Researcher: The target is a ComA-related protein from Oceanicaulis, possibly a single domain of it: MNVDQLNARAEGRLAGLVGLEVLEATQTRIRGALVVRPELQAPTGFLHTATIIAMLDTLAGYGAGMNMPDRAIGFTTIEVSSSFFGTAREGRVIGEAVPIHRGSTTQVWSANCWREGDNKEIAVFRCTQMVLYPQRRGDHKED

The starting binder is a nanobody: QVQLVESGGGLVQPGRSLRLSCAASGYSLELAEMAWYRQAPGKQRELVASINAGGSTNYADSVKGRFTISRDNGKNTVYLQMNSLKPEDTAVYYCNVIWSKYWGQGTQVTVSS

Computed backbone of the complex, before any changes:
Amino acid sequence: MNVDQLNARAEGRLAGLVGLEVLEATQTRIRGALVVRPELQAPTGFLHTATIIAMLDTLAGYGAGMNMPDRAIGFTTIEVSSSFFGTAREGRVIGEAVPIHRGSTTQVWSANCWREGDNKEIAVFRCTQMVLYPQRRGDHKED
Amino acid sequence: QVQLVESGGGLVQPGRSLRLSCAASGYSLELAEMAWYRQAPGKQRELVASINAGGSTNYADSVKGRFTISRDNGKNTVYLQMNSLKPEDTAVYYCNVIWSKYWGQGTQVTVSS
């Protein structure tokens, strides 16, 4: 799937709601951007941590999807961890996801994001996806 | 073994309709995001429509308002209703489980007067 297809998929979904634009998508790097606006902020004016998670989890998920093992049919995120040590009040925030582990059963992706204007890093992120494989159609009586 | 089988293609006149089916065997589609792609002669394969496990859909601009993707998990089947067909819709149509290497063999749709 290319960048245009990834961006089209976001319409009507969380990634589209937060305004995430994918800029690059390879097997080893997914990069995107969003523009800060009031709806993405906490009442304090800080960029909401949920907005940052929505961006970085989406980029990592696209990374996992581009690295599906043979015979896999999907994946699901089973763990997310993030630390927030900066913010953005305006302008673009750039996020980037890279793989740590691309296994047959699990994948682990690292991501971070920064303010475009001064390149100040504002958060780091890691997640684990479980790889899903076909299940038998339920026409058997034995389990 | 997972298999996807498309059917319902054919030769039709402009303005007519066709309904494509994609039946899966060997696995349940319930958790899958499914897509229809098409490939016209001399062109790269393009995404036409997708439907996620929850039933939410997306469409390429060229087919929006004319094509409808749907799913029936009880029959383990995905459909593409193609209305108001144009000569530009002439292609081989493929069913795919998104993010997977599972593809159907394709069904030919030809729109010609």

How does it sit on the target?

Modeller: Every structure and outcome here is computed, and none is measured. Numbering runs sequentially along each chain, without an antibody scheme.

In the binder's CDR3, W99 lies against target M1, L6, R9, Y62, G65, M66 and F75. Binder V97, S100 and Y102 gather around target I73, Y102 also hydrogen-bonds to the backbone of target R71, and K101 forms a salt bridge with target D70. In CDR1, Y27 rests on target I73 and P134, while E33 pairs with target R9, whose backbone is hydrogen-bonded to N58 of CDR2. Framework residues V2 and N76 meet target P134 and R137, respectively.

Researcher: What happens with E33→R in CDR1 together with V97→A in CDR3?

Modeller: Predicted binding is far weaker, so the starting design stays. The variant cannot be placed reliably. Arginine would replace the salt bridge to target R9 with a like charge, and alanine would offer target I73 less hydrophobic surface. Either could hurt, and this round cannot separate them.

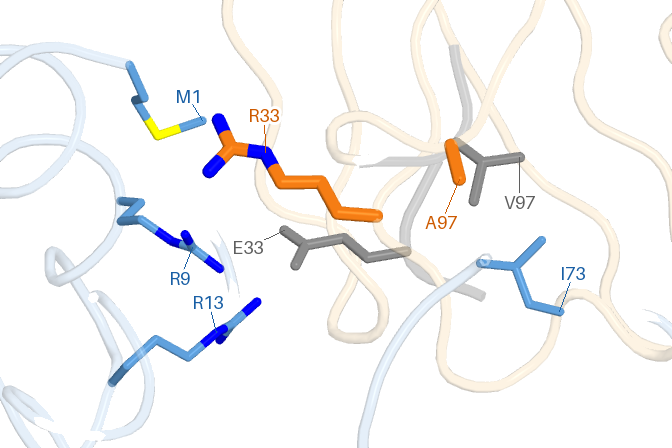
E33→R and V97→A, with old side chains in gray, new ones in orange, and target M1, R9, R13 and I73 in blue. Throughout, dashed lines are the polar contacts of just the one model drawn; a bond that most other predictions lack is treated as absent in the text.

Researcher: How about S56→H in CDR2?

Modeller: It scores above the start and becomes the best design so far. Serine only grazes target R13, whereas histidine brushes target E11, G12 and R13. The larger polar ring may fit this charged loop better, though such faint contacts explain little.

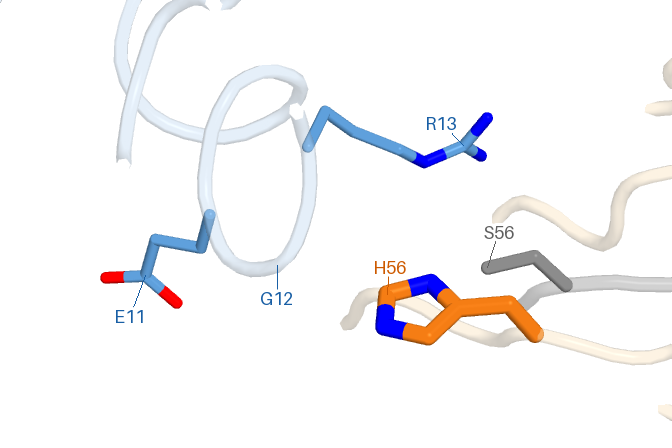
S56→H beside target E11, G12 and R13.

Researcher: With H56 carried forward, what does W99→Q in CDR3 do?

Modeller: The design is far less likely to bind, by the model, and the edit is dropped. Tryptophan covers a largely nonpolar patch that includes target L6, Y62 and M66; with glutamine, no dependable pose emerges. A smaller, polar amide probably cannot replace the broad ring there.

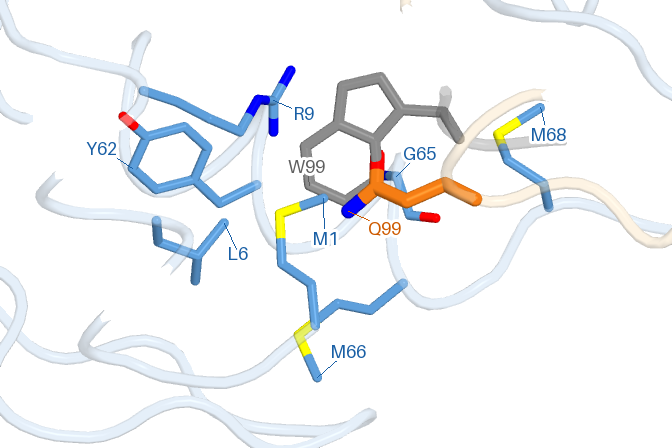
W99→Q with target M1, L6, R9, Y62, G65, M66 and M68.

Researcher: And N58→W in CDR2?

Modeller: It scores level with the best design so far, so N58 stays. The asparagine now hydrogen-bonds to the backbone of target A8. Tryptophan keeps such a bond and adds packing against target A8 and R9. Elsewhere, binder G26 gains a backbone hydrogen bond with target R137, and Y27 reaches target Q135 and R136. But binder Y27 and S100 leave target I73, and W99 loses target F75, so gains and losses may cancel.

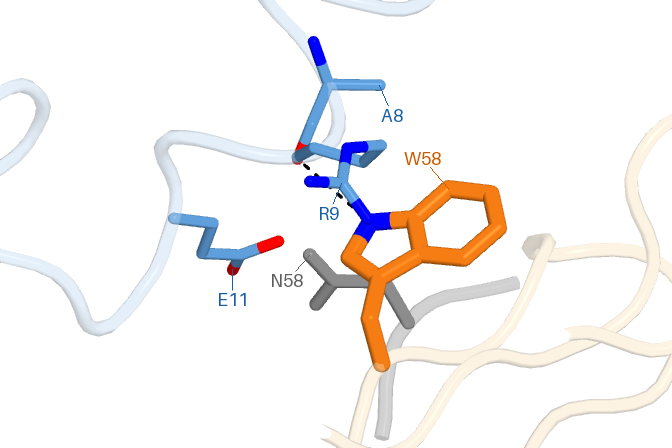
N58→W near target A8, R9 and E11.

Researcher: What about A53→G with H56→S, both in CDR2?

Modeller: Predicted binding is about the same, and neither edit is kept. Binder position 53 has no lasting contact either way, and serine at 56 again just skims target R13. The pose shifts, bringing CDR1 against target Q135 and R136 while contacts with target A8, I73 and P134 are lost. That rearrangement might offset giving up histidine, but the glycine's own effect is not isolated.

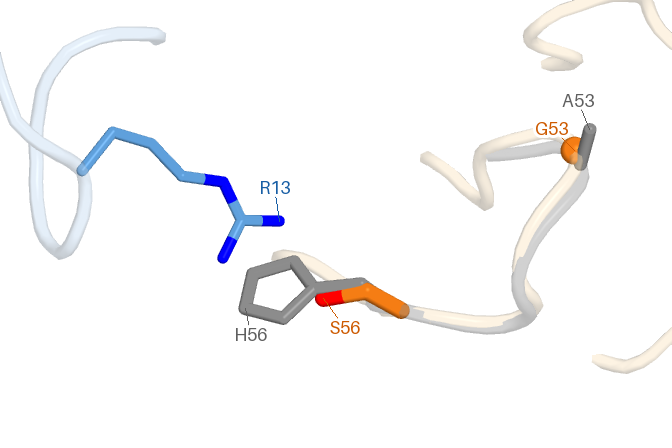
H56→S and A53→G with target R13, the old binder laid onto the new pose.

Researcher: How does Y27→R in CDR1 fare?

Modeller: It is an equally good predicted binder, near enough, and Y27 remains. Tyrosine rests on target I73, while arginine, in a shifted pose, lies along target P134 and Q135, close to the like charge of R136. Binder S28 gains a backbone bond with target Q135, and L29 and A32 meet target I73. Charge repulsion may balance these gains, along with binder S100 leaving target I73 and Y102 losing its bond to target R71.

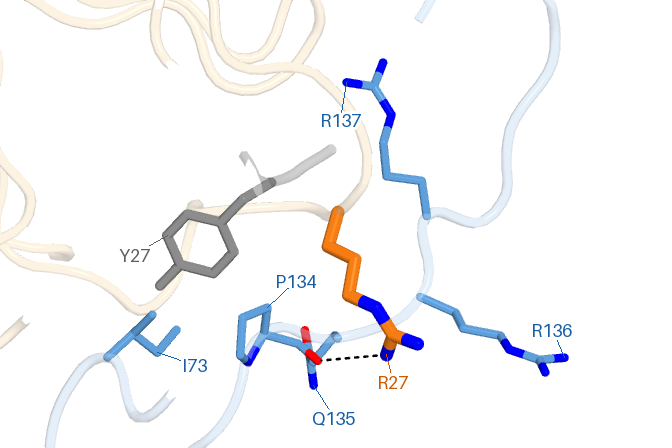
Y27→R with target I73, P134, Q135, R136 and R137.

Researcher: What does K101→R in CDR3 give?

Modeller: A design that is inferior by the score, so lysine stays. Both side chains lie against target D70 and form the salt bridge, but arginine lacks lysine's hydrogen bond to the backbone of target M68. Charge alone seems insufficient; lysine's compact tip may fit better than a flat guanidinium group.

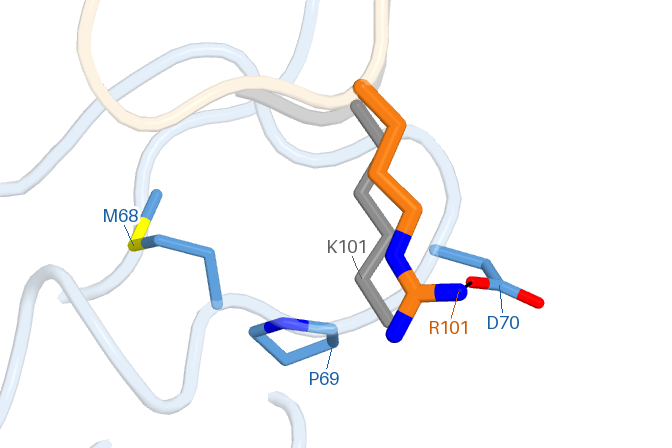
K101→R beside target M68, P69 and D70.

Researcher: And I98→Y, also in CDR3?

Modeller: It scores far below the best design so far and is discarded. Isoleucine makes only glancing contact with target M1, R9 and I73, yet the tyrosine variant has no trustworthy placement. The contacts don't explain so large a drop, though a bulky ring might disturb the loop that presents binder W99.

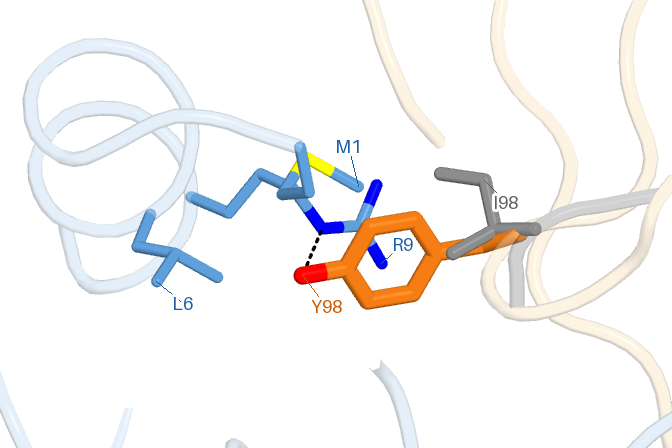
I98→Y with target M1, L6 and R9.

Researcher: What happens with K101→G?

Modeller: Predicted binding is weaker, and lysine is retained. Glycine holds no consistent contact, so the salt bridge and packing with target D70 disappear, as does the bond to target M68. This acidic spot appears to reward a positive side chain that reaches it.

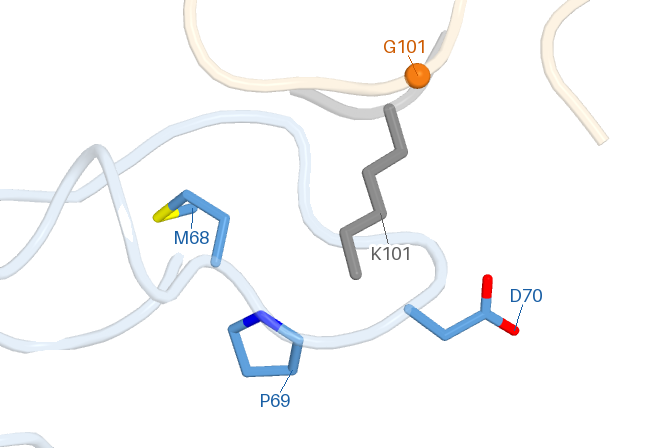
K101→G beside target M68, P69 and D70.

Researcher: How about H56→D in CDR2?

Modeller: That makes a poorer predicted binder, so H56 stays. Histidine lightly touches target E11, G12 and R13, while the aspartate variant's pose is uncertain. Repulsion from target E11 is plausible despite the nearby R13, but that is only an inference.

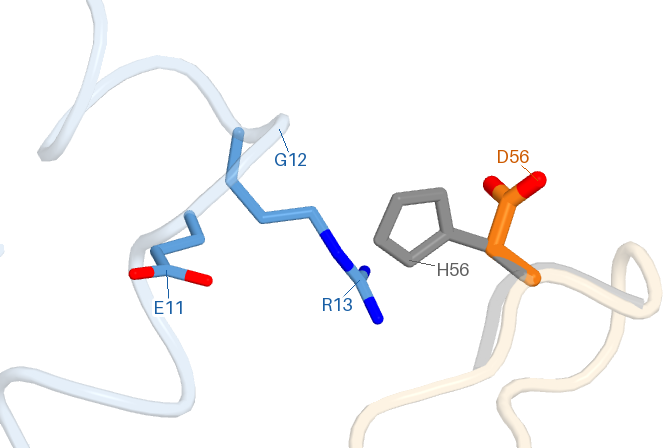
H56→D with target E11, G12 and R13, the variant laid onto the earlier design's pose.

Researcher: What about Y27→M in CDR1 with S100→M in CDR3?

Modeller: The pair scores below the best design so far and is not kept. Both original residues lie against target I73, and with the methionines no clear binding mode appears. Flexible nonpolar chains might seem suited to an isoleucine, but hydrophobicity apparently isn't enough. Neither edit can be blamed individually.

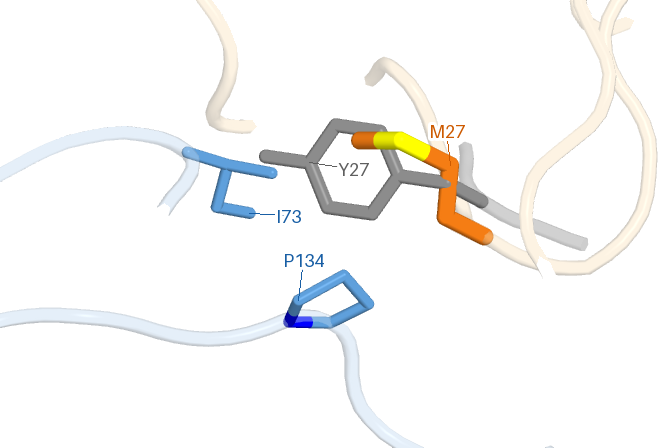
Y27→M near target I73 and P134.

Researcher: What does N58→F do in CDR2?

Modeller: Predicted binding is essentially unchanged, so the edit is not adopted. Phenylalanine trades the hydrogen bond to target A8 for packing against A8 and R9. Binder T57 gains a backbone bond to target R13, Y27 meets target R136, and A32 meets target I73 as Y27 and S100 leave it. As with tryptophan, the exchange looks even.

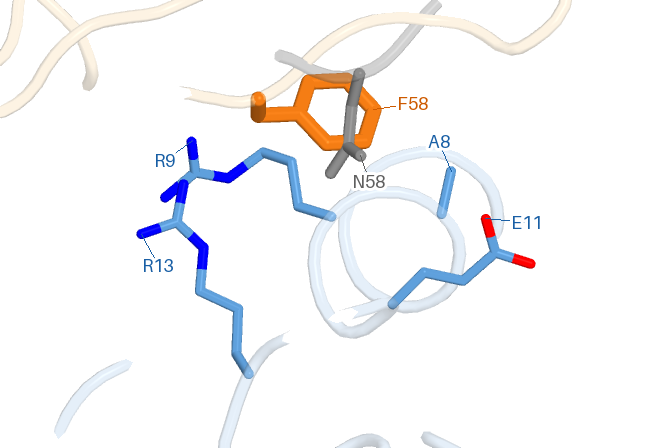
N58→F with target A8, R9, E11 and R13.

Researcher: And G26→I in CDR1 combined with N58→F?

Modeller: This design is superior by the score, and both edits carry forward. Glycine had no stable contact, whereas I26 leans on target H140 and makes a backbone-to-backbone hydrogen bond with target R137. Binder F58 again covers target A8 and R9, the rearrangement around target I73 and R136 recurs, and binder S28 bonds to the backbone of target Q135.

Since N58→F alone changes little, I26 probably supplies the gain, possibly in cooperation with F58. Glycine made the same backbone bond in the N58→W round without a net benefit, which points toward isoleucine's side chain.

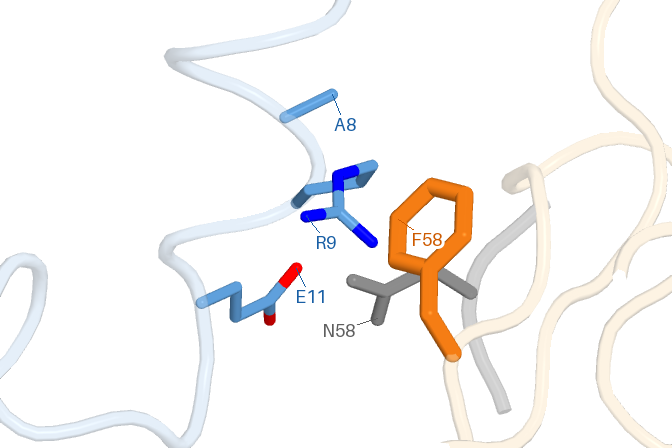
N58→F near target A8, R9 and E11.

Researcher: From that design, how does T57→W in CDR2 fare?

Modeller: It is about as likely to bind, by the model, and T57 stays. Threonine has a backbone hydrogen bond to target R13, while tryptophan makes no persistent contact. That bond seems to contribute little.

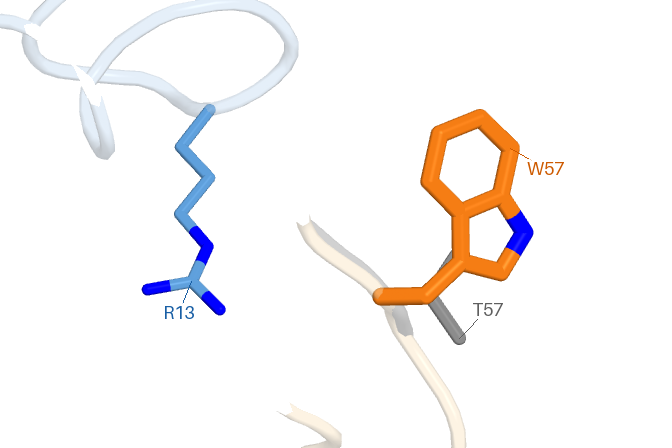
T57→W with target R13.

Researcher: What about A32→G in CDR1?

Modeller: Predicted binding is stronger, making this the best design so far. Alanine presses on target I73, which glycine only brushes, and binder S25 gains a backbone hydrogen bond to target R137. Removing the methyl group may relieve crowding or let CDR1 settle along the target's C-terminal stretch.

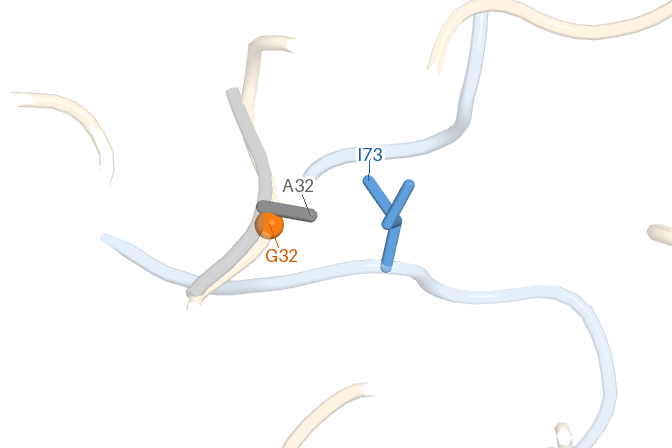
A32→G beside target I73.

Researcher: With G32 in place, what does L31→W in CDR1 do?

Modeller: It gives a far poorer predicted binder, so leucine stays. Leucine grazes target I73 and Y133, and tryptophan grazes Q135 instead. Meanwhile binder S25 loses its bond to target R137, and I26 comes off target H140. The large ring probably displaces CDR1, costing contacts several residues away.

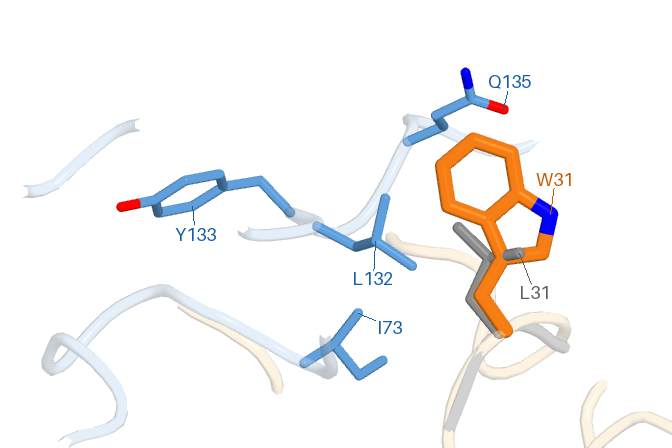
L31→W with target I73, L132, Y133 and Q135.

Researcher: And K101→W in CDR3?

Modeller: It scores below the best design so far and is set aside. Lysine's salt bridge and packing with target D70 give way to faint contact with target Q27 and M68. Binder V2, S25 and I26 also lose contacts with target P134, R137 and H140, respectively. Bulk seems no substitute for a well-placed charge.

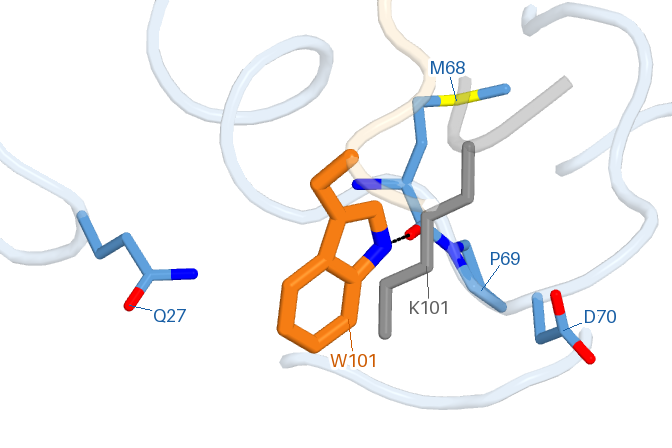
K101→W with target Q27, M68, P69 and D70.

Researcher: Which design is best overall?

Modeller: The one carrying G26→I, A32→G, S56→H and N58→F. It scores far above the start, and its predicted interface is moderately confident.

Its sequence is: QVQLVESGGGLVQPGRSLRLSCAASIYSLELGEMAWYRQAPGKQRELVASINAGGHTFYADSVKGRFTISRDNGKNTVYLQMNSLKPEDTAVYYCNVIWSKYWGQGTQVTVSS

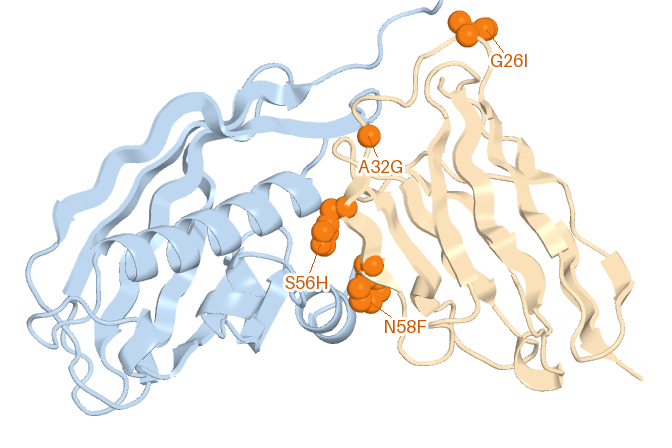
The whole final complex, with the target pale blue, the binder pale orange and side chains that differ from the start as orange spheres.

Researcher: What does this target want from a binder?

Modeller: The predictions favor a large aromatic at binder position 99, where tryptophan covers target M1, L6, Y62, G65, M66 and M68. Nearby, they prefer isoleucine to tyrosine at 98, and lysine facing target D70 to arginine, glycine or tryptophan at 101. The best design also retains acidic E33 against target R9 and R13, and nonpolar V97 against target I73, although these two are only changed together.

In and around CDR1, the favored arrangement has binder S25, I26 and S28 making backbone hydrogen bonds with target Q135 and R137, with a branched hydrophobic side chain at 26 and glycine at 32. In CDR2, histidine suits position 56, position 58 accepts an aromatic without gaining from it alone, and 57 tolerates tryptophan.

The predictions argue against a smaller polar residue at binder position 99, an acid at 56, paired methionines at 27 and 100, and reversing the charge at 33 while shrinking 97. They also disfavor bulky aromatics at 31 and 98: a residue that hardly touches the target is not necessarily free to change.